Substitutions in a nanobody against a Pseudonocardia GntR family regulatory protein

Target, the GntR family regulatory protein: MSSASNGTGERPDLFNALAHPLREQIRNGRFAAGALLPSESELARAAGTKRYSIRKALLLLQNEGLIEPVAGRGWAVVDQAVGRSGLLPRYRQIAEELRDGTVTGLLAPGSALPSETELMAAYGVSRATVRRALVVLESDGLISTYPGKGRYVRHR

Starting nanobody, numbered sequentially along the chain: QVQLVESGGGSVQAGGSLRLSCAASGQTSSIKITGWFRQAPGKEREGVAALITALNIRYYADSVKGRFTVSLDNAKNTVYLQMNSLKPEDTALYYCAAGTRVGFRLPREEVYDYWGQGTQVTVSA

Modelled complex:
């Protein structure tokens, strides 16, 4: 007799069925890259199911790289995983805004950037989206990352 | 919609102080930046101070640095401009402005979506 592992959240047809419409909305851009999904409670109500089942469906989407948890904020669509039809990358917009901060001097050379948490709150986006924008700034030579210290505006 | 009402303008002698208030109402949670602008007779309107609310980053024009301070009272949805060591050159109609997107081009009028009616500040020699 096989083990009793058949009921795991990784396999039930119910959880896949609940995940499918969310996956399609992510792929077609109805849920924008970097944006927060509706709450687990809202999704459960809309699907006519329990929050537990929605959470299991969301874990499937997380495992597929389509969404990620945002502490205290819920779930967000991963920028890199969303199809590009009809969507504009939010990390690029944030990177351009922060570039303006370095050019104008409001983000002064040698100073620390706002934290990832502060940027997430200010822009209403996931940590992954903030990090993606910061990678662009670092690759453009505008900021440096110091392990254990944070990110700083380069002297130019 | 956001409504902004300035108050606290008036007449003062050079060297004096005034505190302007900008009370916001309506959908105030949408405000991401607040700015103060001024326009003297015959001159273009210029940005003098601003605040990126969510990041607590402040801008001051060179002409007012060290004399003006912008601050926020979250409980009252009110932004203040404390103006010290006033000069006759500070005489102008002062406007409060608010924008709904985070941005760093704070002296630029086009980044602000809502404007108050203005309050007059007159500084006599």
């Amino acid at each position: 007799m096989s083990s009793a592992s058949n009921g795991t959240g990784e396999r039930p047809d119910l959880f896949n069925a609940l995940a499918h419409p969310l996956r399609e909305q992510i792929r077609n851009g109805r849920f924008a890259a970097g944006a927060l999904l509706p709450s687990e409670s809202e999704l459960a109500r809309a699907a006519g199911t329990k929050r537990y089942s929605i959470r299991k469906a969301l874990l499937l989407l997380q495992n597929e790289g389509l969404i990620e948890p945002v502490a205290g904020r819920g779930w967000a669509v991963v920028d890199q995983a969303v199809g590009r039809s009809g969507l504009l990358p939010r990390y690029r917009q944030i990177a351009e805004e922060l570039r303006d901060g370095t050019v104008t001097g409001l983000l002064a050379p040698g100073s620390a950037l706002p934290s990832e948490t502060e940027l997430m709150a200010a822009y209403g986006v996931s940590r992954a989206t903030v990090r993606r924008a910061l990678v662009v700034l670092e690759s453009d030579g505008l900021i440096s990352t110091y392990p254990g210290k944070g990110r700083y505006v380069r002297h130019r | 919609q956001v409504q902004l009402v300035e108050s606290g303008g008036g007449s003062v002698q050079a060297g004096g102080s005034l505190r302007l208030s900008c009370a916001a109402s309506g959908q105030t949670s949408s405000i991401k930046i607040t700015g103060w602008f001024r326009q003297a007779p015959g001159k273009e309107r210029e940005g003098v101070a601003a605040l990126i609310t969510a990041l607590n980053i402040r801008y001051y024009a060179d002409s007012v640095k060290g004399r003006f301070t912008v601050s926020l009272d979250n409980a009252k949805n009110t932004v203040y401009l404390q103006m010290n060591s006033l000069k006759p050159e500070d005489t102008a109609l002062y406007y409060c402005a608010a924008g709904t997107r985070v941005g760093f081009r704070l002296p630029r009028e086009e980044v602000y979506d809502y404007w108050g009616q203005g309050t007059q500040v007159t500084v006599s020699a």

All structures and binding effects described here were computed, not measured by experiment.

Step 1. P107A replaced a proline in the binder's CDR3 that had no steady contact with the target. The bottom line was better predicted binding, and this variant became the current lead. Ala107 made no steady contact either, so the interface did not explain the gain. Proline restricts the backbone, and removing it may have let the loop settle more comfortably.

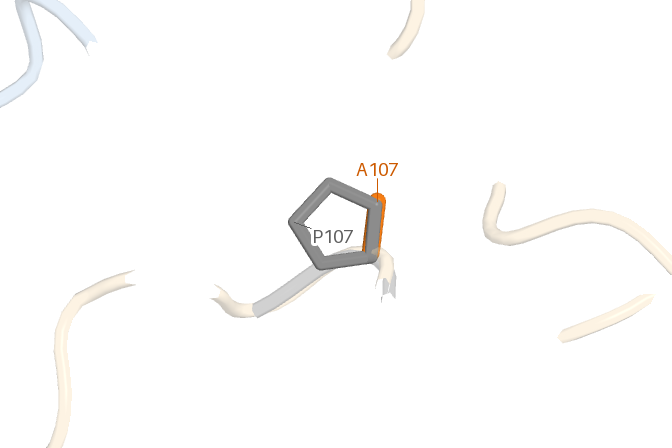
P107A, with the old binder laid onto the new pose and no target residue near enough to draw; close-ups show the old side chain in gray, the new one in orange and target residues in blue. Dashes in these pictures mark polar contacts in a single prediction; a bond that most other predictions lack is treated as absent in the text.

Step 2. V102R changed a CDR3 valine that packed against the target's Ala122 and Tyr123. The substitution sharply decreased the binder's predicted affinity and was dropped. Arg102 still touched Tyr123 and hydrogen-bonded to the Ala122 backbone, but the pose shifted. The binder's Arg105 picked up target Thr104, while its Leu55 lost target Glu118 and Leu119. A long, charged side chain probably could not fit where valine had without disturbing the packing nearby.

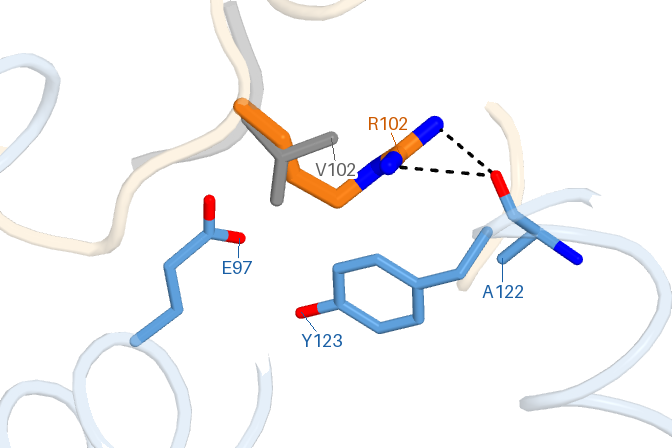
V102R with target Glu97, Ala122 and Tyr123, the old binder laid onto the new pose.

Step 3. V111A trimmed a CDR3 valine that made no lasting contact with the target. Basically, it pushed predicted binding neither up nor down, and the current lead stayed. Ala111 was also clear of the target, which suggested that valine's extra bulk contributed little here.

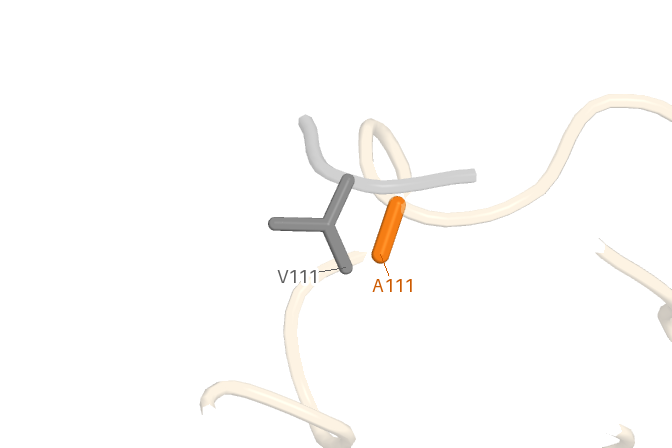
V111A, with no target residue close enough to draw.

Step 4. I57F put an aromatic ring in place of a CDR2 isoleucine that rested on target Leu106. The predicted effect was strongly unfavorable, so Ile57 stayed. Phe57 reached target Leu106, Leu107 and Pro114, but the binder's own Leu106 lost its contact with the target's Leu106. The ring likely crowded a patch shared by CDR2 and CDR3, so touching more of the target did not mean fitting it better.

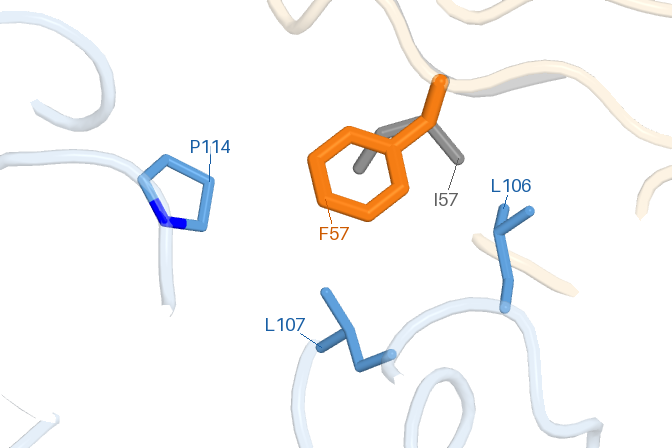
I57F with target Leu106, Leu107 and Pro114.

Step 5. Y59W enlarged a CDR2 aromatic residue that also lay against target Leu106. With it in place, the binder was predicted to bind about as before, and the substitution was not kept. Trp59 packed on the same leucine and found no new partner. Either ring apparently offered enough nonpolar surface.

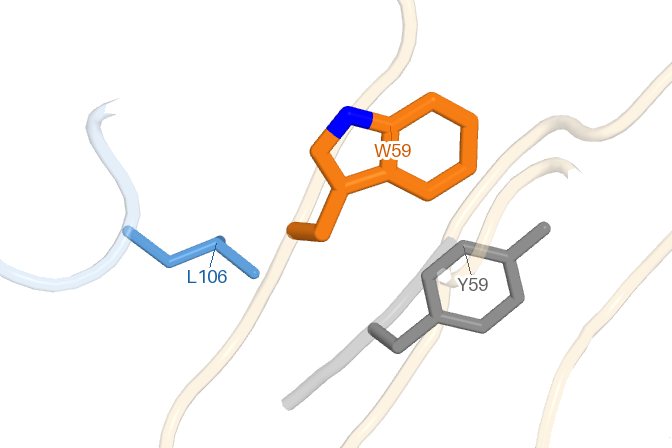
Y59W with target Leu106.

Step 6. F104Y added a hydroxyl to the CDR3 phenylalanine that nestled among target Glu97, Leu98, Asp100, Gly101, Leu106 and Leu107. The net result was poorer predicted binding, and Phe104 was retained. Tyr104 kept all that packing and added a hydrogen bond to target Tyr123. A buried hydroxyl must shed its water and find room, and the new bond may not have repaid that cost in a largely nonpolar pocket.

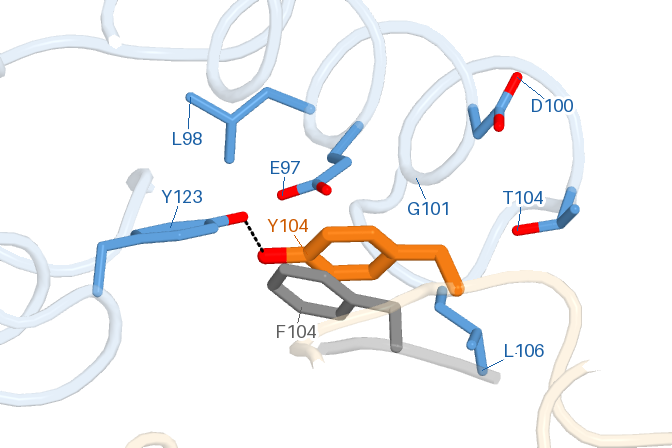
F104Y with target residues including Glu97, Leu98, Gly101, Leu106 and Tyr123.

Step 7. L106P swapped the binder's CDR3 leucine, which packed on the target's Leu106, for proline. This left predicted affinity essentially unaltered and was not carried forward. Pro106 held the same contact, while target Thr104 gained a backbone hydrogen bond with the binder's Phe104 and packing from its Arg105. Proline's compact nonpolar ring seemed an adequate stand-in, though the added contacts brought no net benefit.

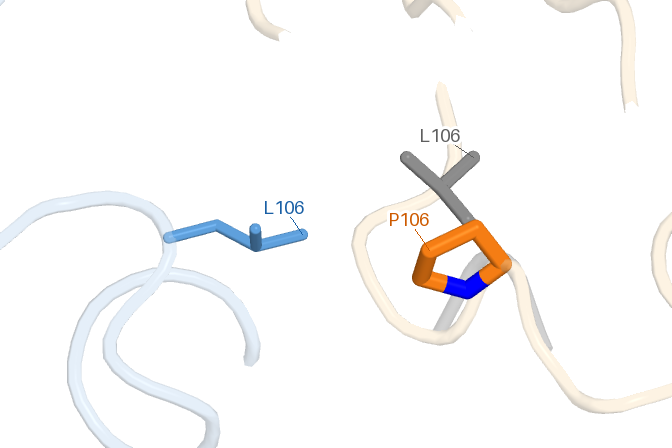
L106P in the binder, with the target's Leu106.

Step 8. F104L exchanged the binder's ring in the pocket around target Leu98 and Gly101 for a branched aliphatic side chain. It pushed predicted binding far downward and was discarded. Leu104 still touched target Leu98, Gly101, Leu106 and Leu107 and made a backbone hydrogen bond to Glu97, but no longer packed on Glu97 or Asp100. Being hydrophobic was apparently not enough, and the pocket seemed to need the broad, flat face of a ring.

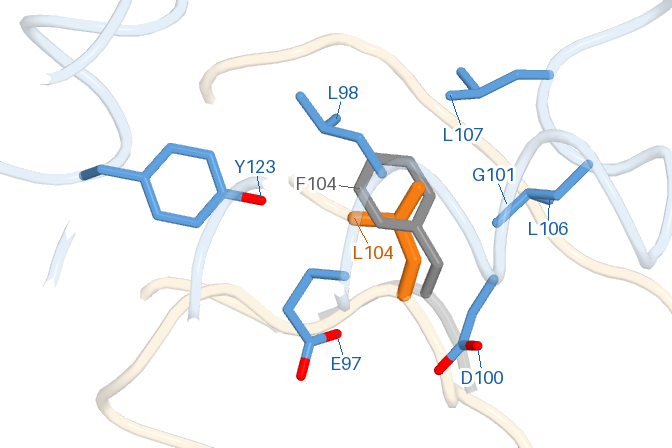
F104L with target residues including Glu97, Leu98, Asp100, Gly101 and Leu107.

Step 9. F104E introduced a negative charge at the same binder position, where phenylalanine lay against target leucines and the acidic Glu97 and Asp100. The computed effect on binding was very unfavorable, and the current lead stood. The variant could not be placed reliably on the target, so its contacts were unknown. Burying a carboxylate beside acidic residues would plausibly add repulsion to the loss of the ring.

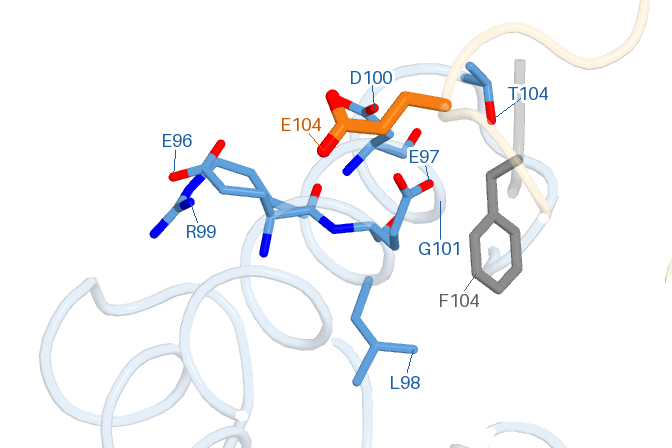
F104E laid onto the earlier design's pose, with target residues including Glu97, Leu98, Asp100 and Gly101.

Step 10. L106G removed the binder side chain that met the target's Leu106 from CDR3. The resulting nanobody was expected to bind more loosely and was set aside. Gly106 had no steady target contact, and the binder's Leu55 lost target Leu119. Unlike proline, glycine offered no side chain to pack with, and it may also have made the loop floppier.

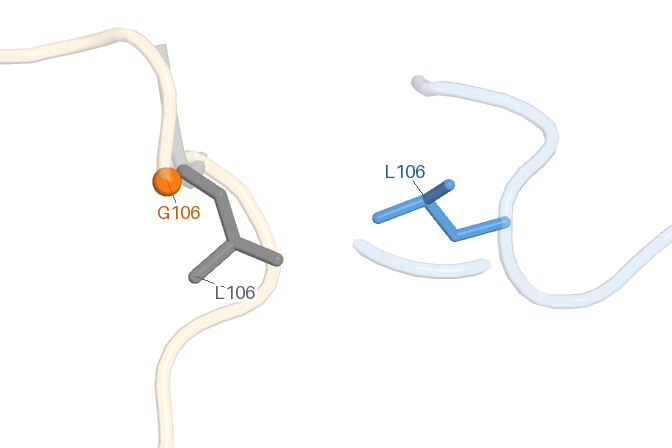
L106G in the binder, with the target's Leu106.

Step 11. T53I replaced a CDR2 threonine that had no persistent contact with the target. The upshot was improved predicted binding, and the current lead now carried P107A + T53I. Ile53 did not engage the target either, leaving no direct explanation. It sat just before the binder's contact residues Ala54 and Leu55, so better packing within that loop was one possibility.

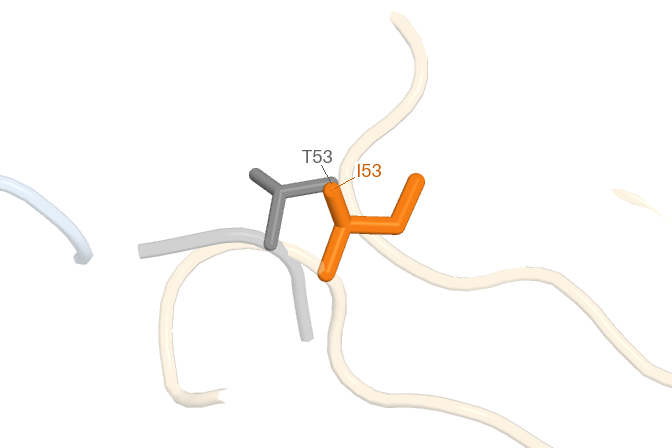
T53I, with no target residue within drawing range.

Step 12. F104N put a small polar amide in place of the binder's phenylalanine, which packed along target Glu97, Leu98, Asp100 and Gly101 and against Leu106 and Leu107. This greatly decreased predicted affinity and was rejected. As with glutamate, no trustworthy pose emerged. Since asparagine is neutral, charge repulsion could not account for both results, and the missing nonpolar ring was the likelier common cause.

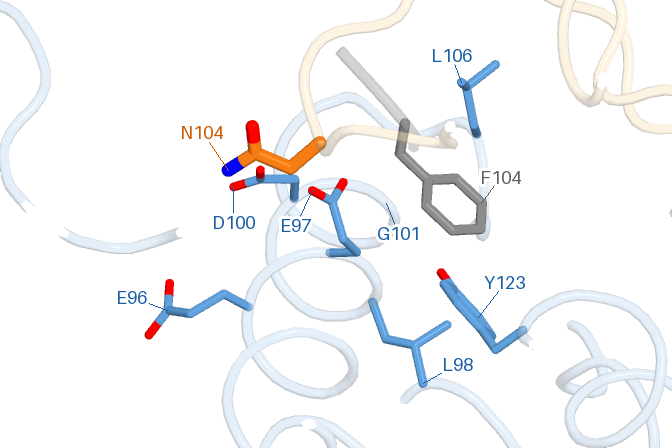
F104N laid onto the earlier design's pose, with target residues including Glu97, Leu98, Gly101, Leu106 and Tyr123.

Step 13. L106Y placed a large aromatic residue where the binder's leucine touched the target's Leu106. Basically, it drove predicted binding steeply downward, so the leucine stayed. Despite its size, Tyr106 made no steady target contact, and the binder's Leu55 again lost target Leu119. Taken with proline and glycine, this suggested a spot for a modest nonpolar side chain, with tyrosine too bulky to tuck in.

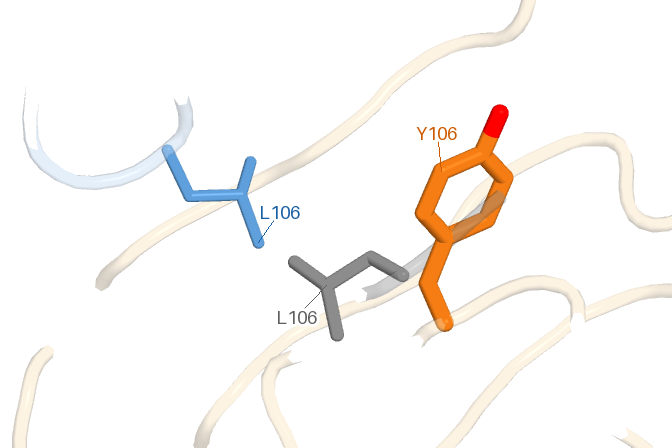
L106Y in the binder, with the target's Leu106.

Step 14. A54S added a hydroxyl to the CDR2 alanine that sat against target Ala122. The predicted effect was roughly neutral, and Ala54 was kept. Ser54 preserved the contact, probably because it is nearly as small. The binder's Leu55 lost target Leu119 here too, so that loss alone was unlikely to explain the declines with glycine and tyrosine at binder position 106.

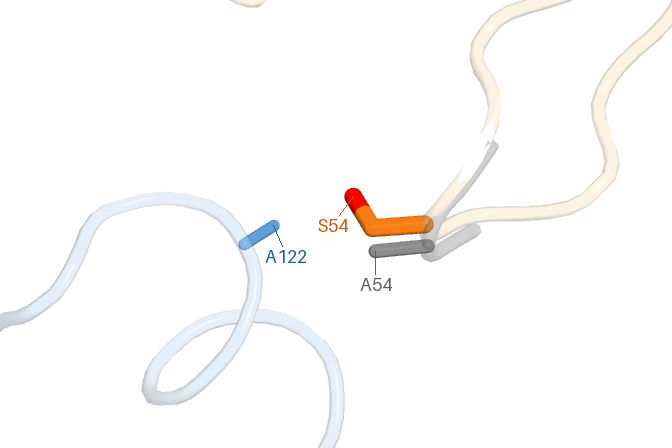
A54S with target Ala122.

Step 15. A107D put a charge on the CDR3 alanine from step 1, which had no regular target contact. With aspartate there, the binder was predicted to hold the target much as before, and the current lead kept Ala107. Asp107 also stayed off the target. That fitted the idea that the earlier gain came from removing proline more than from anything special about alanine.

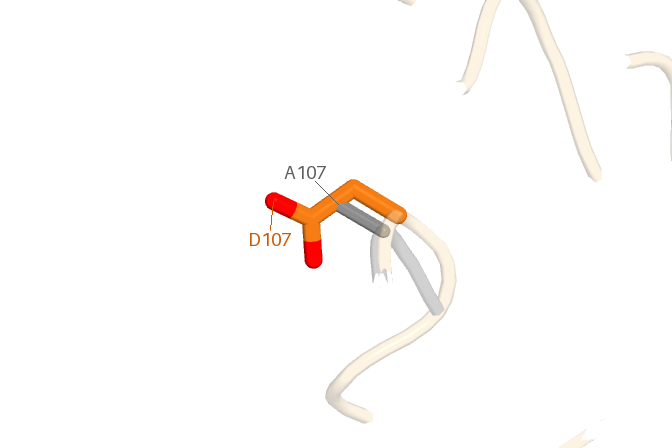
A107D, with no target residue near enough to show.

Step 16. I57T made the CDR2 residue resting on target Leu106 smaller and more polar. The bottom line was weaker predicted binding, and the substitution was dropped. Thr57 still touched that leucine, so the contact pattern did not reveal the cause. Threonine probably covered it less well. With phenylalanine faring even worse, the site seemed to prefer a medium-sized aliphatic side chain.

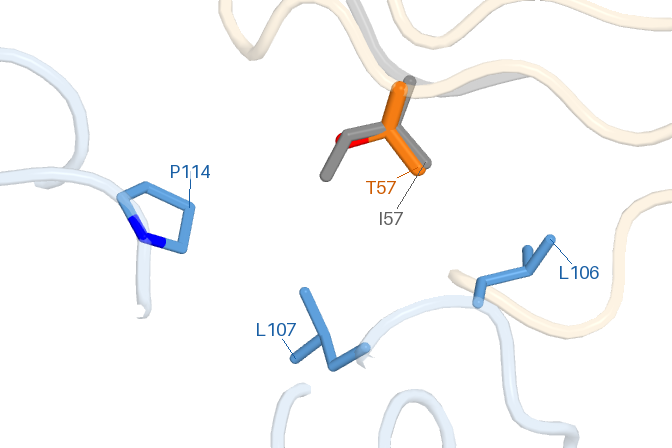
I57T with target Leu106, Leu107 and Pro114.

Step 17. G103S gave a side chain to the CDR3 glycine just before Phe104, which only grazed target Glu97. The change increased the binder's predicted affinity and joined the current lead. Ser103 likewise only brushed Glu97, so its contacts did not account for the gain. Serine allows fewer backbone shapes than glycine and may have steadied the loop that presents Phe104.

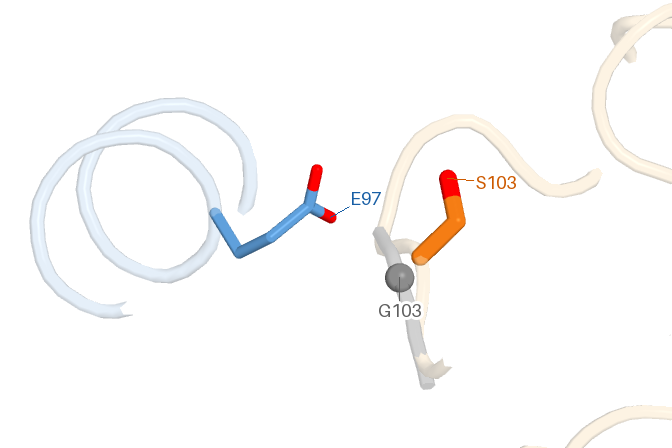
G103S with target Glu97.

The best design overall was P107A + T53I + G103S, with far better predicted binding than the start and a confidently modelled interface. It kept the starting contacts and also showed a backbone hydrogen bond between the binder's Phe104 and target Glu97.

Final sequence: QVQLVESGGGSVQAGGSLRLSCAASGQTSSIKITGWFRQAPGKEREGVAALIIALNIRYYADSVKGRFTVSLDNAKNTVYLQMNSLKPEDTALYYCAAGTRVSFRLAREEVYDYWGQGTQVTVSA

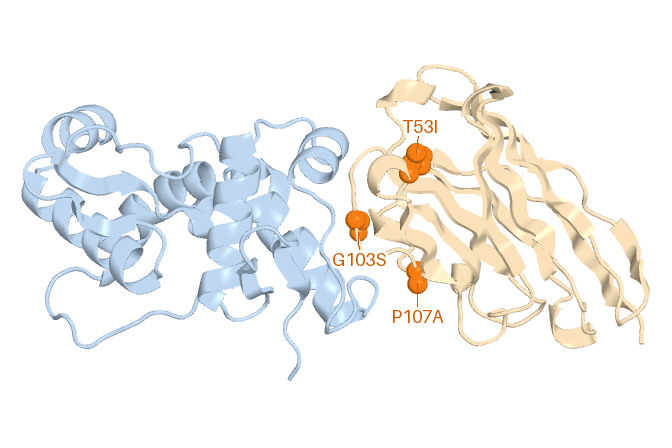
The whole final complex, with the target in pale blue, the binder in pale orange and the side chains that differ from the start as orange spheres.

For this target, the predictions favored a close, mostly nonpolar fit anchored by phenylalanine at binder position 104, in the pocket formed by target Glu97, Leu98, Asp100, Gly101, Leu106 and Leu107. Around the target's Leu106, they favored isoleucine at binder position 57, tyrosine or tryptophan at 59, and leucine or proline at 106. Near target Ala122, they favored valine at 102 and a small residue at 54. The binder's Leu55, packed on target Pro114, Glu118, Leu119 and Ala122, and its Arg105, salt-bridged to target Asp100, completed the interface but were never varied.

The computed gains came from beside the contact residues, with isoleucine at binder position 53, serine at 103 and alanine in place of proline at 107. The predictions argued against polar, charged or smaller replacements for Phe104, arginine at 102, bulky rings at 57 or 106, and shrinking those two to threonine and glycine, respectively. An extra hydrogen bond or contact was not, by itself, a sign of better predicted binding.